Mutating a minibinder against a metallo-beta-lactamase domain-containing protein

The binder covered a surface of loops and short helical stretches near the C-terminal end of its target, a metallo-beta-lactamase domain-containing protein. Leucines, prolines and aromatic rings lay there alongside several charged side chains. All structures and binding effects described here were computed, and none was measured.

Target sequence: MPEEVLPGVHDVTVMEGDGRRFRVYLFEDPVPTLVDTGLGGTTDALFEGLDALDVEPERVVVTHNDGDHTGGLPAVVDKYDPEVFVPEQTEESALGGVDPDVRYGDGDSIGDFEAVHVPGHEPDNHALVDESRGVVVAGDAVSGSDQRGLPAGYLLLPPAVYSDDLNEAEESLERLLDYEFDAVLVFHGSSVLDGGREKLDAFVNFPGKPS

Starting binder: SPMGEFIERLLRVVGREEMDELDAQLAAEVVLAVEIVAEDYGVTPEEFLRRLDEDPEALKALAEAYDKAYEKMEKGEPPSLKELVEKLKKLLEQ

In silico complex, binder last:
């Protein structure tokens, strides 16, 4: 069942169990916007969650090419016919035959969001920043700490085994610190809904990092 | 979770049952360092834990390195994970 994490912003967790959690977000206003789509195998859970909200997305934004973010895209397009936004770097092979309406890049506006290119985990990885709500939708720029069995409430890079270039990923996170926000919404693990910028800053600027 | 279990063991060795704010920041970096080094050596998180089970002195050495970094942070000084990474490599080279 969806959880309202901020006014008009809903966590539609489409997978939970066996140490995995995939958090898809729906922003109701001003244009109903779905951020990421889960796996092809989790679309029933996605549609149940959207039904419970009684909201049909008019826009879908993919944050990067990984299958747990793009896998539901064909089904979402078939059911709702939304305007489709994908990163300019995302290869067609990741899109399951969907022809996007917009290929967005760093600094582009998508409704109230500004897209921020934060490469490293994947070359096409983006976060979406909405300063008016004080929120970042991080995609896989960072994960919630409980993904690794630590207490929830902290942020760190995704697991090394799933990332392309962790040095680049860590360096690119500095771009997010140019913005003002309180909440960091993660796809994996638990989000940080208050003090999120401070937590991100503490991770990014940790002085003891091995170089 | 292997990484969560590892951190619990470290904290137990250093005598802290609950993670404070400094532990949370440091543990996140240590988890990432373990993942990076273990991947370089082709060792899964589960195999890493198994090796620690077989080498209690390695766990003590890692915990001591962890606590040195923590003490620096507590004093407002920059910590270093260099010693922890060196101990980690020794364990994984076996």
């Amino acid at each position: 069942m969806p959880e309202e994490v901020l006014p008009g912003v809903h966590d539609v967790t489409v997978m939970e169990g066996d140490g995995r959690r995939f958090r898809v977000y729906l922003f109701e206003d001003p244009v109903p916007t779905l951020v990421d789509t889960g796996l092809g195998g989790t679309t029933d859970a996605l549609f149940e969650g959207l039904d419970a909200l009684d909201v049909e997305p008019e826009r879908v934004v993919v944050t990067h090419n990984d299958g747990d973010h793009t896998g539901g895209l064909p089904a979402v397009v078939d059911k709702y016919d939304p305007e489709v936004f994908v990163p300019e770097q995302t290869e067609e092979s990741a899109l399951g035959g969907v022809d996007p309406d917009v290929r967005y890049g760093d600094g582009d506006s998508i409704g109230d969001f500004e897209a921020v290119h934060v490469p490293g985990h994947e070359p096409d990885n983006h976060a979406l920043v909405d300063e008016s709500r004080g929120v970042v939708v991080a995609g896989d720029a960072v994960s919630g700490s409980d993904q690794r069995g630590l207490p929830a409430g902290y942020l760190l890079l995704p697991p090394a085994v799933y990332s392309d270039d962790l040095n680049e990923a860590e360096e690119s996170l500095e771009r997010l610190l140019d913005y003002e926000f309180d909440a960091v919404l993660v796809f994996h693990g638990s989000s940080v809904l208050d003090g999120g910028r401070e937590k991100l800053d503490a991770f990014v600027n940790f002085p003891g990092k091995p170089s | 979770s292997p990484m969560g279990e590892f951190i619990e063991r470290l904290l137990r060795v250093v005598g802290r049952e609950e993670m404070d704010e400094l532990d949370a920041q440091l543990a996140a970096e240590v988890v990432l360092a373990v993942e990076i080094v273990a991947e370089d050596y082709g060792v899964t998180p589960e195999e890493f834990l198994r090796r620690l089970d077989e080498d209690p002195e390695a766990l003590k050495a890692l915990a001591e390195a962890y606590d040195k970094a923590y003490e620096k942070m507590e004093k407002g000084e920059p910590p270093s994970l260099k010693e922890l990474v060196e101990k980690l490599k020794k364990l994984l080279e076996q």

The binder had 94 residues, so every higher residue number below belongs to the target. Each candidate was made from the baseline, meaning the best design up to that point.

1. The first candidate combined Q25V and A28M in helix 2. Binder Q25 had grazed target A202 and F206, while A28 had rested on L156. The mutant was predicted to bind far less avidly than the baseline and was dropped. It could not be placed reliably on the target; methionine may have fitted poorly against L156, but neither mutation was tested alone.

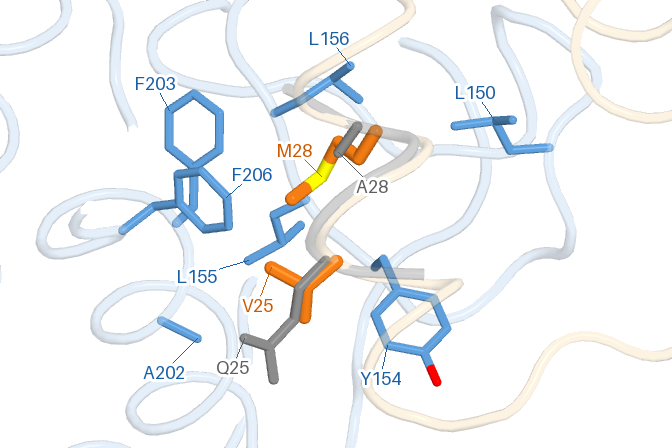
A28M and Q25V overlaid on the baseline pose near L156, A202 and F206, with old side chains gray, new ones orange and target residues blue. The close-ups each come from a single predicted structure, whose polar contacts are dashed; the text goes by what most predictions agree on, which may be fewer bonds.

2. P78L replaced a loop proline that had only brushed target P207. In the prediction it greatly weakened the interaction, and proline stayed. No dependable pose emerged. Because proline restricts the backbone, it may have held the loop in a shape that suited the target.

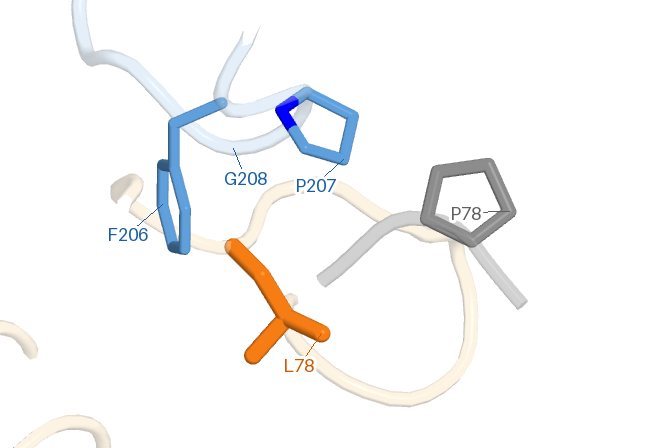
P78L overlaid on the baseline pose beside target F206, P207 and G208.

3. E21I and A24Y changed two helix 2 residues that lay against target Y154, with E21 also hydrogen-bonding to it. This variant bound less tightly than the baseline in the model and was set aside. The binder adopted a different pose, with I21 on L166 and Y24 skimming F206, perhaps because its hold on Y154 had been disturbed.

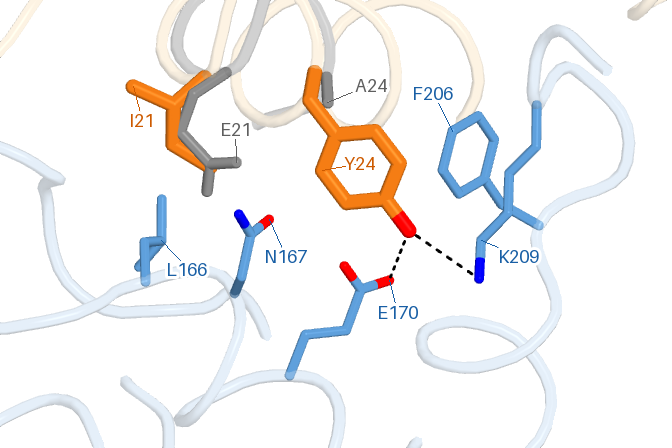
E21I and A24Y near target L166 and F206, with the old binder overlaid on the new pose.

4. I7V in helix 1 accompanied L32H in helix 2. I7 had touched target L150, and L32 had touched L157 and F203. Binding was expected to be far weaker than the baseline's, and neither mutation was kept. There was no reliable complex to inspect, but burying polar histidine among hydrophobic residues was a plausible cost.

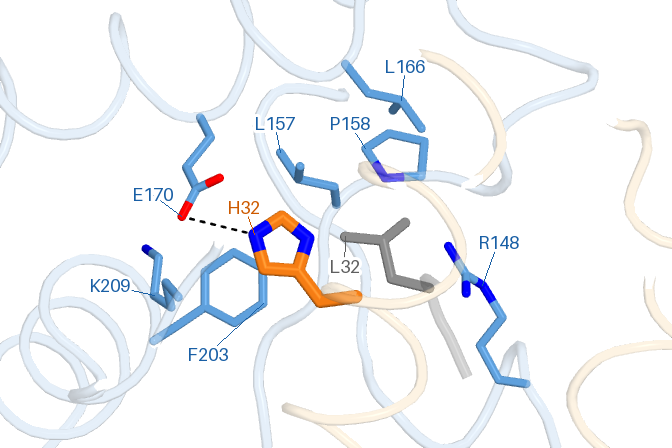
L32H among target L157, L166 and F203.

5. L26F in helix 2 and M73K in helix 4 both faced target F206, which L26 had grazed and M73 had pressed against. Computed binding was much lower, and the baseline stood. F26 still only grazed F206, while K73 merely brushed P207. Elsewhere E21 gained a salt bridge to K199, but S1, M3 and G4 lost R148. Removing methionine's hydrophobic cover from F206 probably contributed.

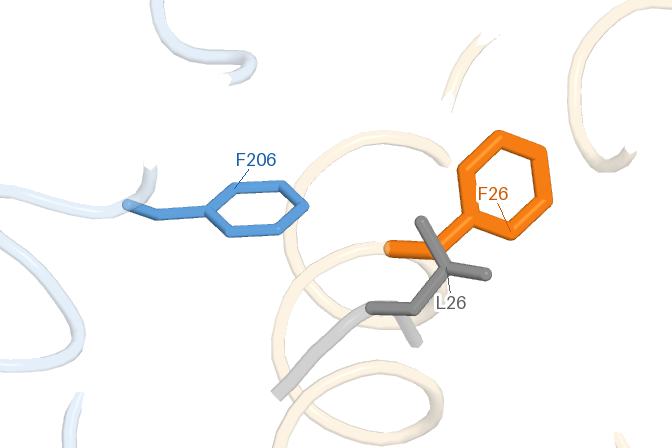
L26F beside target F206.

6. K82N changed a helix 5 lysine that had made no lasting target contact. It was predicted to favor complex formation and entered the baseline. N82 hydrogen-bonded to the target's terminal S211, including its backbone; L81 gained a backbone hydrogen bond with G208, and V85 settled on P210. The short amide apparently helped secure the target's tail.

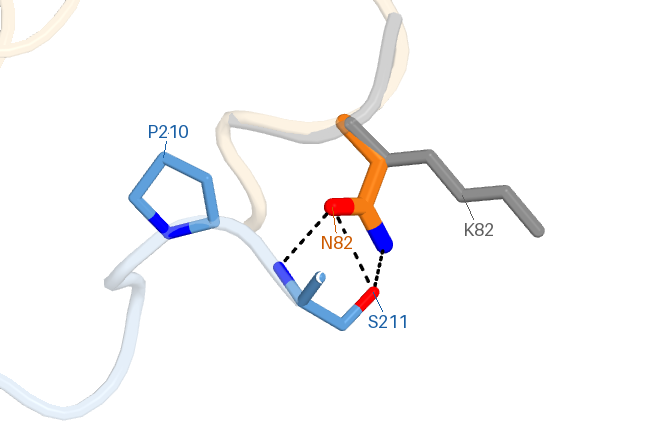
K82N beside target P210 and S211.

7. S1D and N82Q altered the binder's first residue, which had hydrogen-bonded to the backbone of target R148, and the new partner of S211. The mutant was predicted to bind far less avidly and was discarded. D1 formed a salt bridge with R148, but Q82 lost the bonds to S211, and V31 left R148 and L150. Glutamine may have been too long to position its amide as asparagine had.

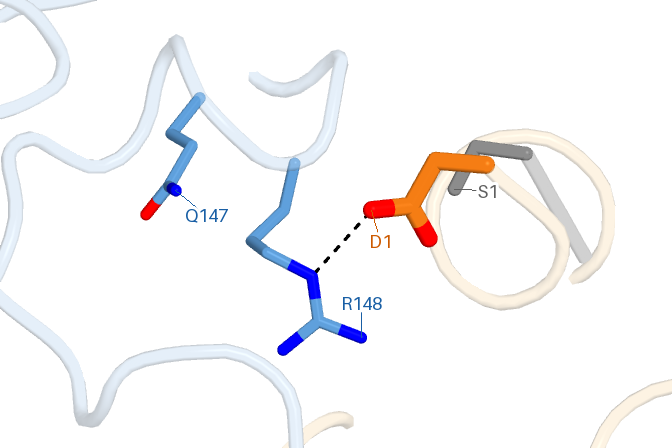
S1D near target Q147 and R148, with the old binder overlaid on the new pose.

8. M3Y in helix 1 was paired with E35M in helix 2. M3 had lightly touched target R148, whereas E35 had formed a salt bridge with it and lain against P159. The pair greatly weakened the modelled interaction and was not retained. No pose could be trusted, although methionine clearly could not supply the charge that had matched R148.

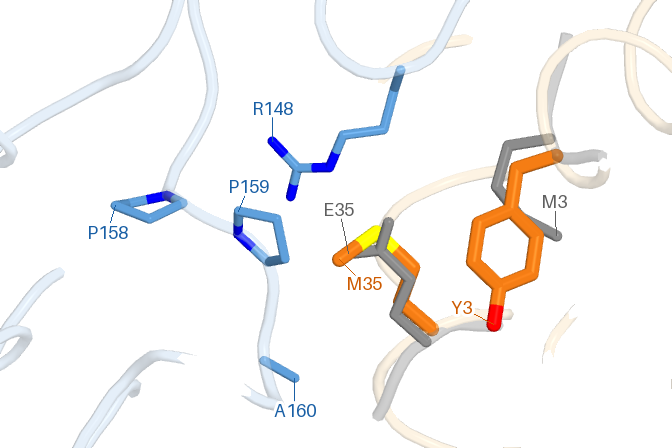
E35M and M3Y overlaid on the baseline pose near target R148 and P159.

9. This candidate carried Q25F, E29Q, L81K and N82D. Q25 had skimmed target A202 and F206, and E29, also in helix 2, had contacted F203 and F206 and formed a salt bridge with K209. Loop residue L81 had held G208 and P210, and N82 had held S211. The variant bound far less tightly in the model and was rejected. Without a reliable pose the cause remained uncertain, though new charges at 81 and 82 may have upset the grip on the tail.

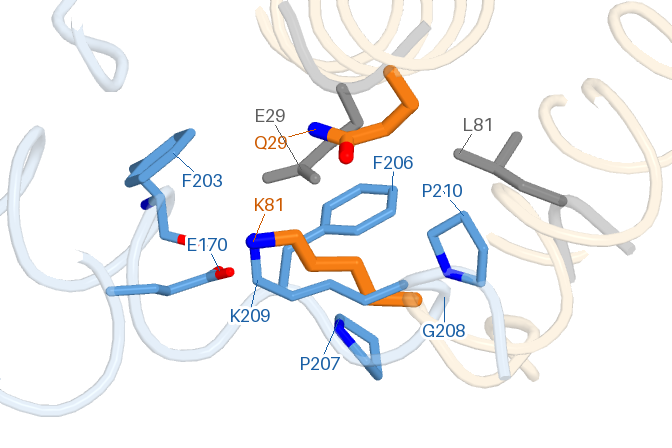
L81K and E29Q overlaid on the baseline pose near target F203, K209 and P210.

10. E29Q returned with I36R, also in helix 2. E29 had paired with target K209 but sat near the like-charged E170, and I36 had rested on L166. Binding was expected to be stronger than the baseline's, and both mutations were kept. Q29 hydrogen-bonded to K209 and the F203 backbone. R36 retained L166, adding a hydrogen bond to N167 and a salt bridge with E170. Together they probably replaced repulsion at E170 with attraction.

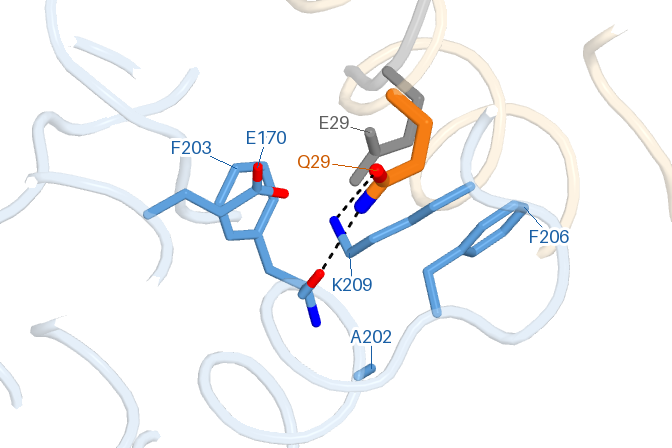
E29Q among target E170, F203, F206 and K209.

11. Q25H and P79F changed a helix 2 residue now resting on target A202 and a loop residue lying across F206, P207 and G208. Predicted binding was higher, and this candidate became the baseline. H25 met Y154, F79 kept the proline's partners, and L26 closed onto F206. Either ring could have improved the packing.

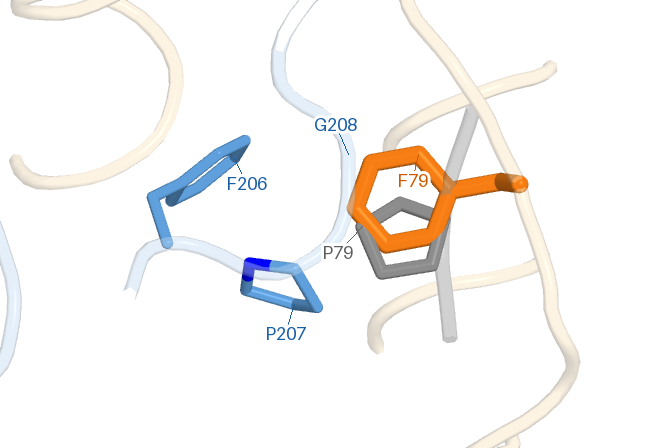
P79F against target F206, P207 and G208.

12. I7M was combined with L32V, A33S and E39K in helix 2. I7 had contacted target L150, and L32 had contacted L157 and F203; A33 had lacked a steady partner, and E39 had brushed A160 and V161. The set was predicted to favor complex formation and was carried forward. M7 kept L150, V32 added L156, and S33 grazed P210. K39 hydrogen-bonded to the backbones of A160 and S163, although R36 lost its bond to N167. Lysine's ability to donate bonds to backbone carbonyls may have helped, but its share was not isolated.

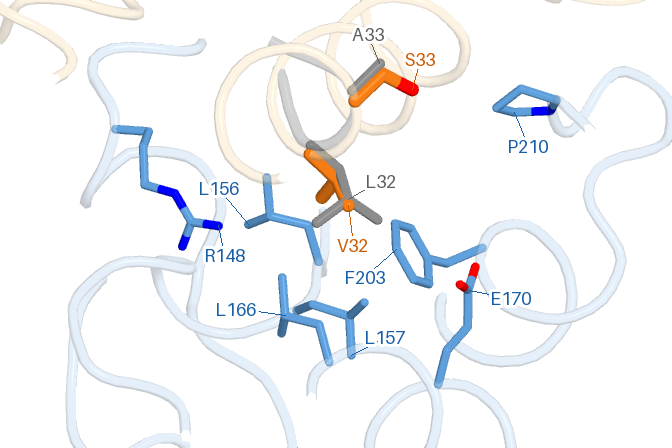
L32V and A33S near target L156, L157, F203 and P210.

13. A24L and E35I replaced the alanine on target Y154 and the glutamate that bonded to R148 and the A160 backbone. The mutant was predicted to bind far less avidly and was dropped. L24 met P151 and I35 met Y162 instead, while V31 and V32 lost L156. Hydrophobic contact apparently did not repay the lost salt bridge and central packing.

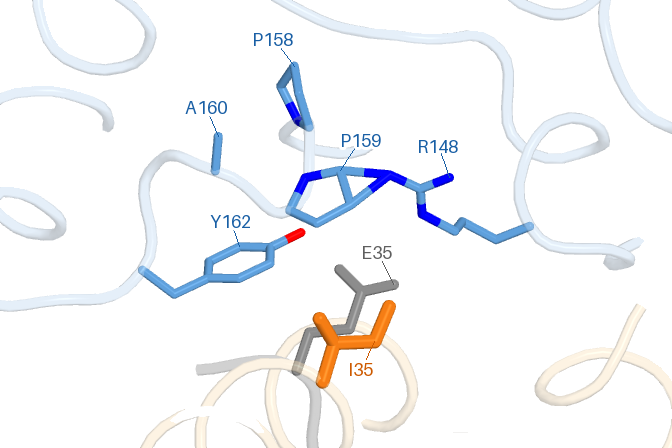
E35I near target R148, A160 and Y162.

14. E35Y and L81F changed the same glutamate and the loop leucine on target P210. Together they greatly weakened the computed interaction, so the baseline remained. F81 preserved the leucine's contacts, and Y35 lay against R148 and P159, hydrogen-bonding to the arginine. A neutral bond was probably a poor substitute for the salt bridge; A28 also lost L156, and Q29 its bond to K209.

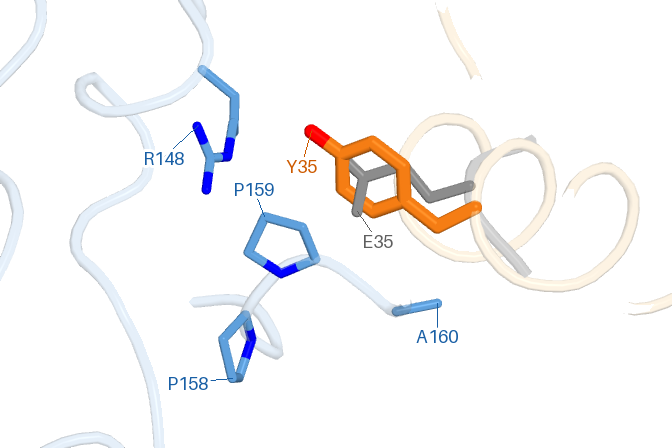
E35Y beside target R148 and P159.

15. E35Y was next paired with K39R, changing the partner of target R148 and the lysine bonded to A160 and S163. This variant bound less tightly in the model and was set aside. R39 reproduced the lysine's contacts, whereas Y35 lay on P158 and P159, again suggesting that the missing salt bridge mattered.

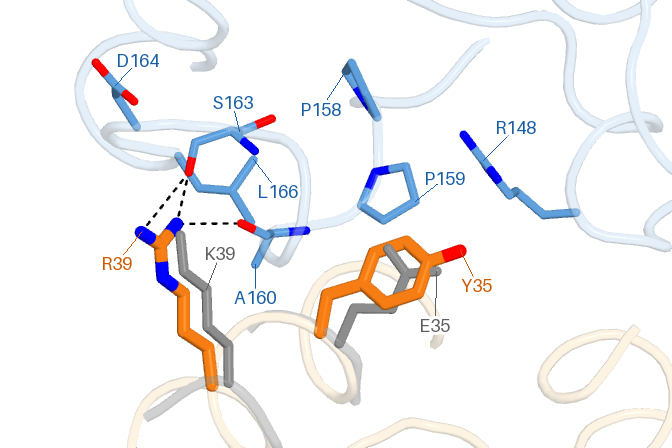
E35Y and K39R near target R148, P159, A160 and S163.

16. A24K, H25E, A28K and R36I all fell in helix 2. A24 and H25 had touched target Y154, A28 had touched L156 and F203, and R36 had engaged L166 and E170. Binding was expected to be far weaker, and none was kept. No convincing pose was found. Plausibly, the new charges suited the hydrophobic surface poorly, and isoleucine left E170 without its partner.

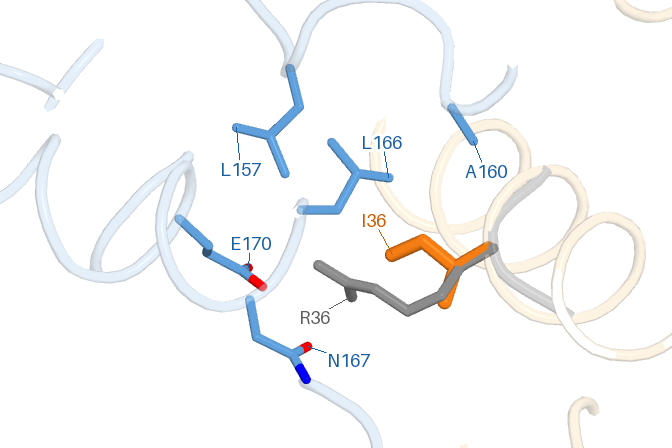
R36I overlaid on the baseline pose near target L166, N167 and E170.

17. This candidate combined H25Y, A28L, K39R and S80T. H25 had rested on target Y154, A28 on L156 and F203, and K39 had bonded to A160 and S163; loop residue S80 had grazed G208 and K209. Predicted binding held about steady, and the baseline was retained. Y25 added K199 and A202, L28 added Y154, R39 added L166, and T80 behaved like serine. The contacts did not explain why the extra packing brought no gain.

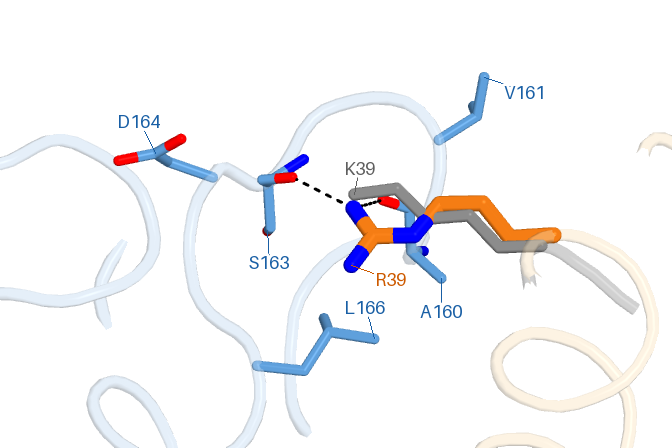
K39R near target A160, S163 and L166.

The best design was candidate 12, which carried I7M, Q25H, E29Q, L32V, A33S, I36R, E39K, P79F and K82N. It was predicted to bind far better than the starting binder, with a confidently modelled interface.

Final binder: SPMGEFMERLLRVVGREEMDELDAHLAAQVVVSVERVAKDYGVTPEEFLRRLDEDPEALKALAEAYDKAYEKMEKGEPFSLNELVEKLKKLLEQ

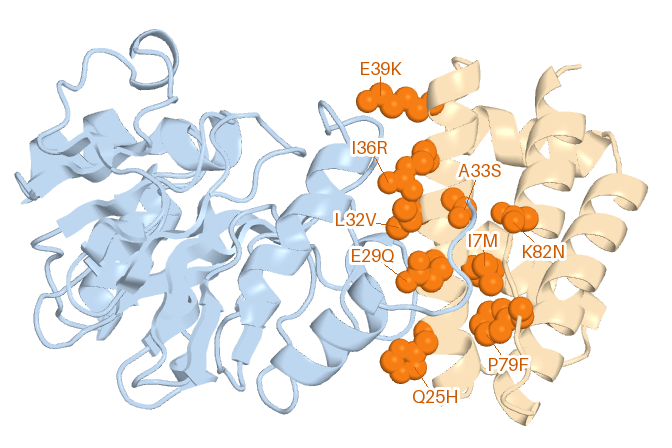
The whole final complex, with the target pale blue, the binder pale orange and side chains that differ from the start as orange spheres.

For this target, the predictions favored a hydrophobic face on helix 2, with binder A24, A27, A28, V31 and V32 covering target L150, Y154, L156, L157 and F203. Around it they favored matched polar groups: glutamate at 35 for R148, a neutral amide at 29 and arginine at 36 near E170, and a basic donor at 39 for the A160 and S163 backbones. On the flanks they favored helix 1 against R148 and L150, a ring at 25 on Y154, hydrophobic residues at 73, 79 and 81 along F206 to P210, and asparagine at 82 for S211. They disfavored replacing P78, removing the charge at 35, and placing histidine at 32 or charges at hydrophobic contacts. Only the preferences at 78 and 82 rested on single mutations; the others were inferred from combinations and modelled contacts.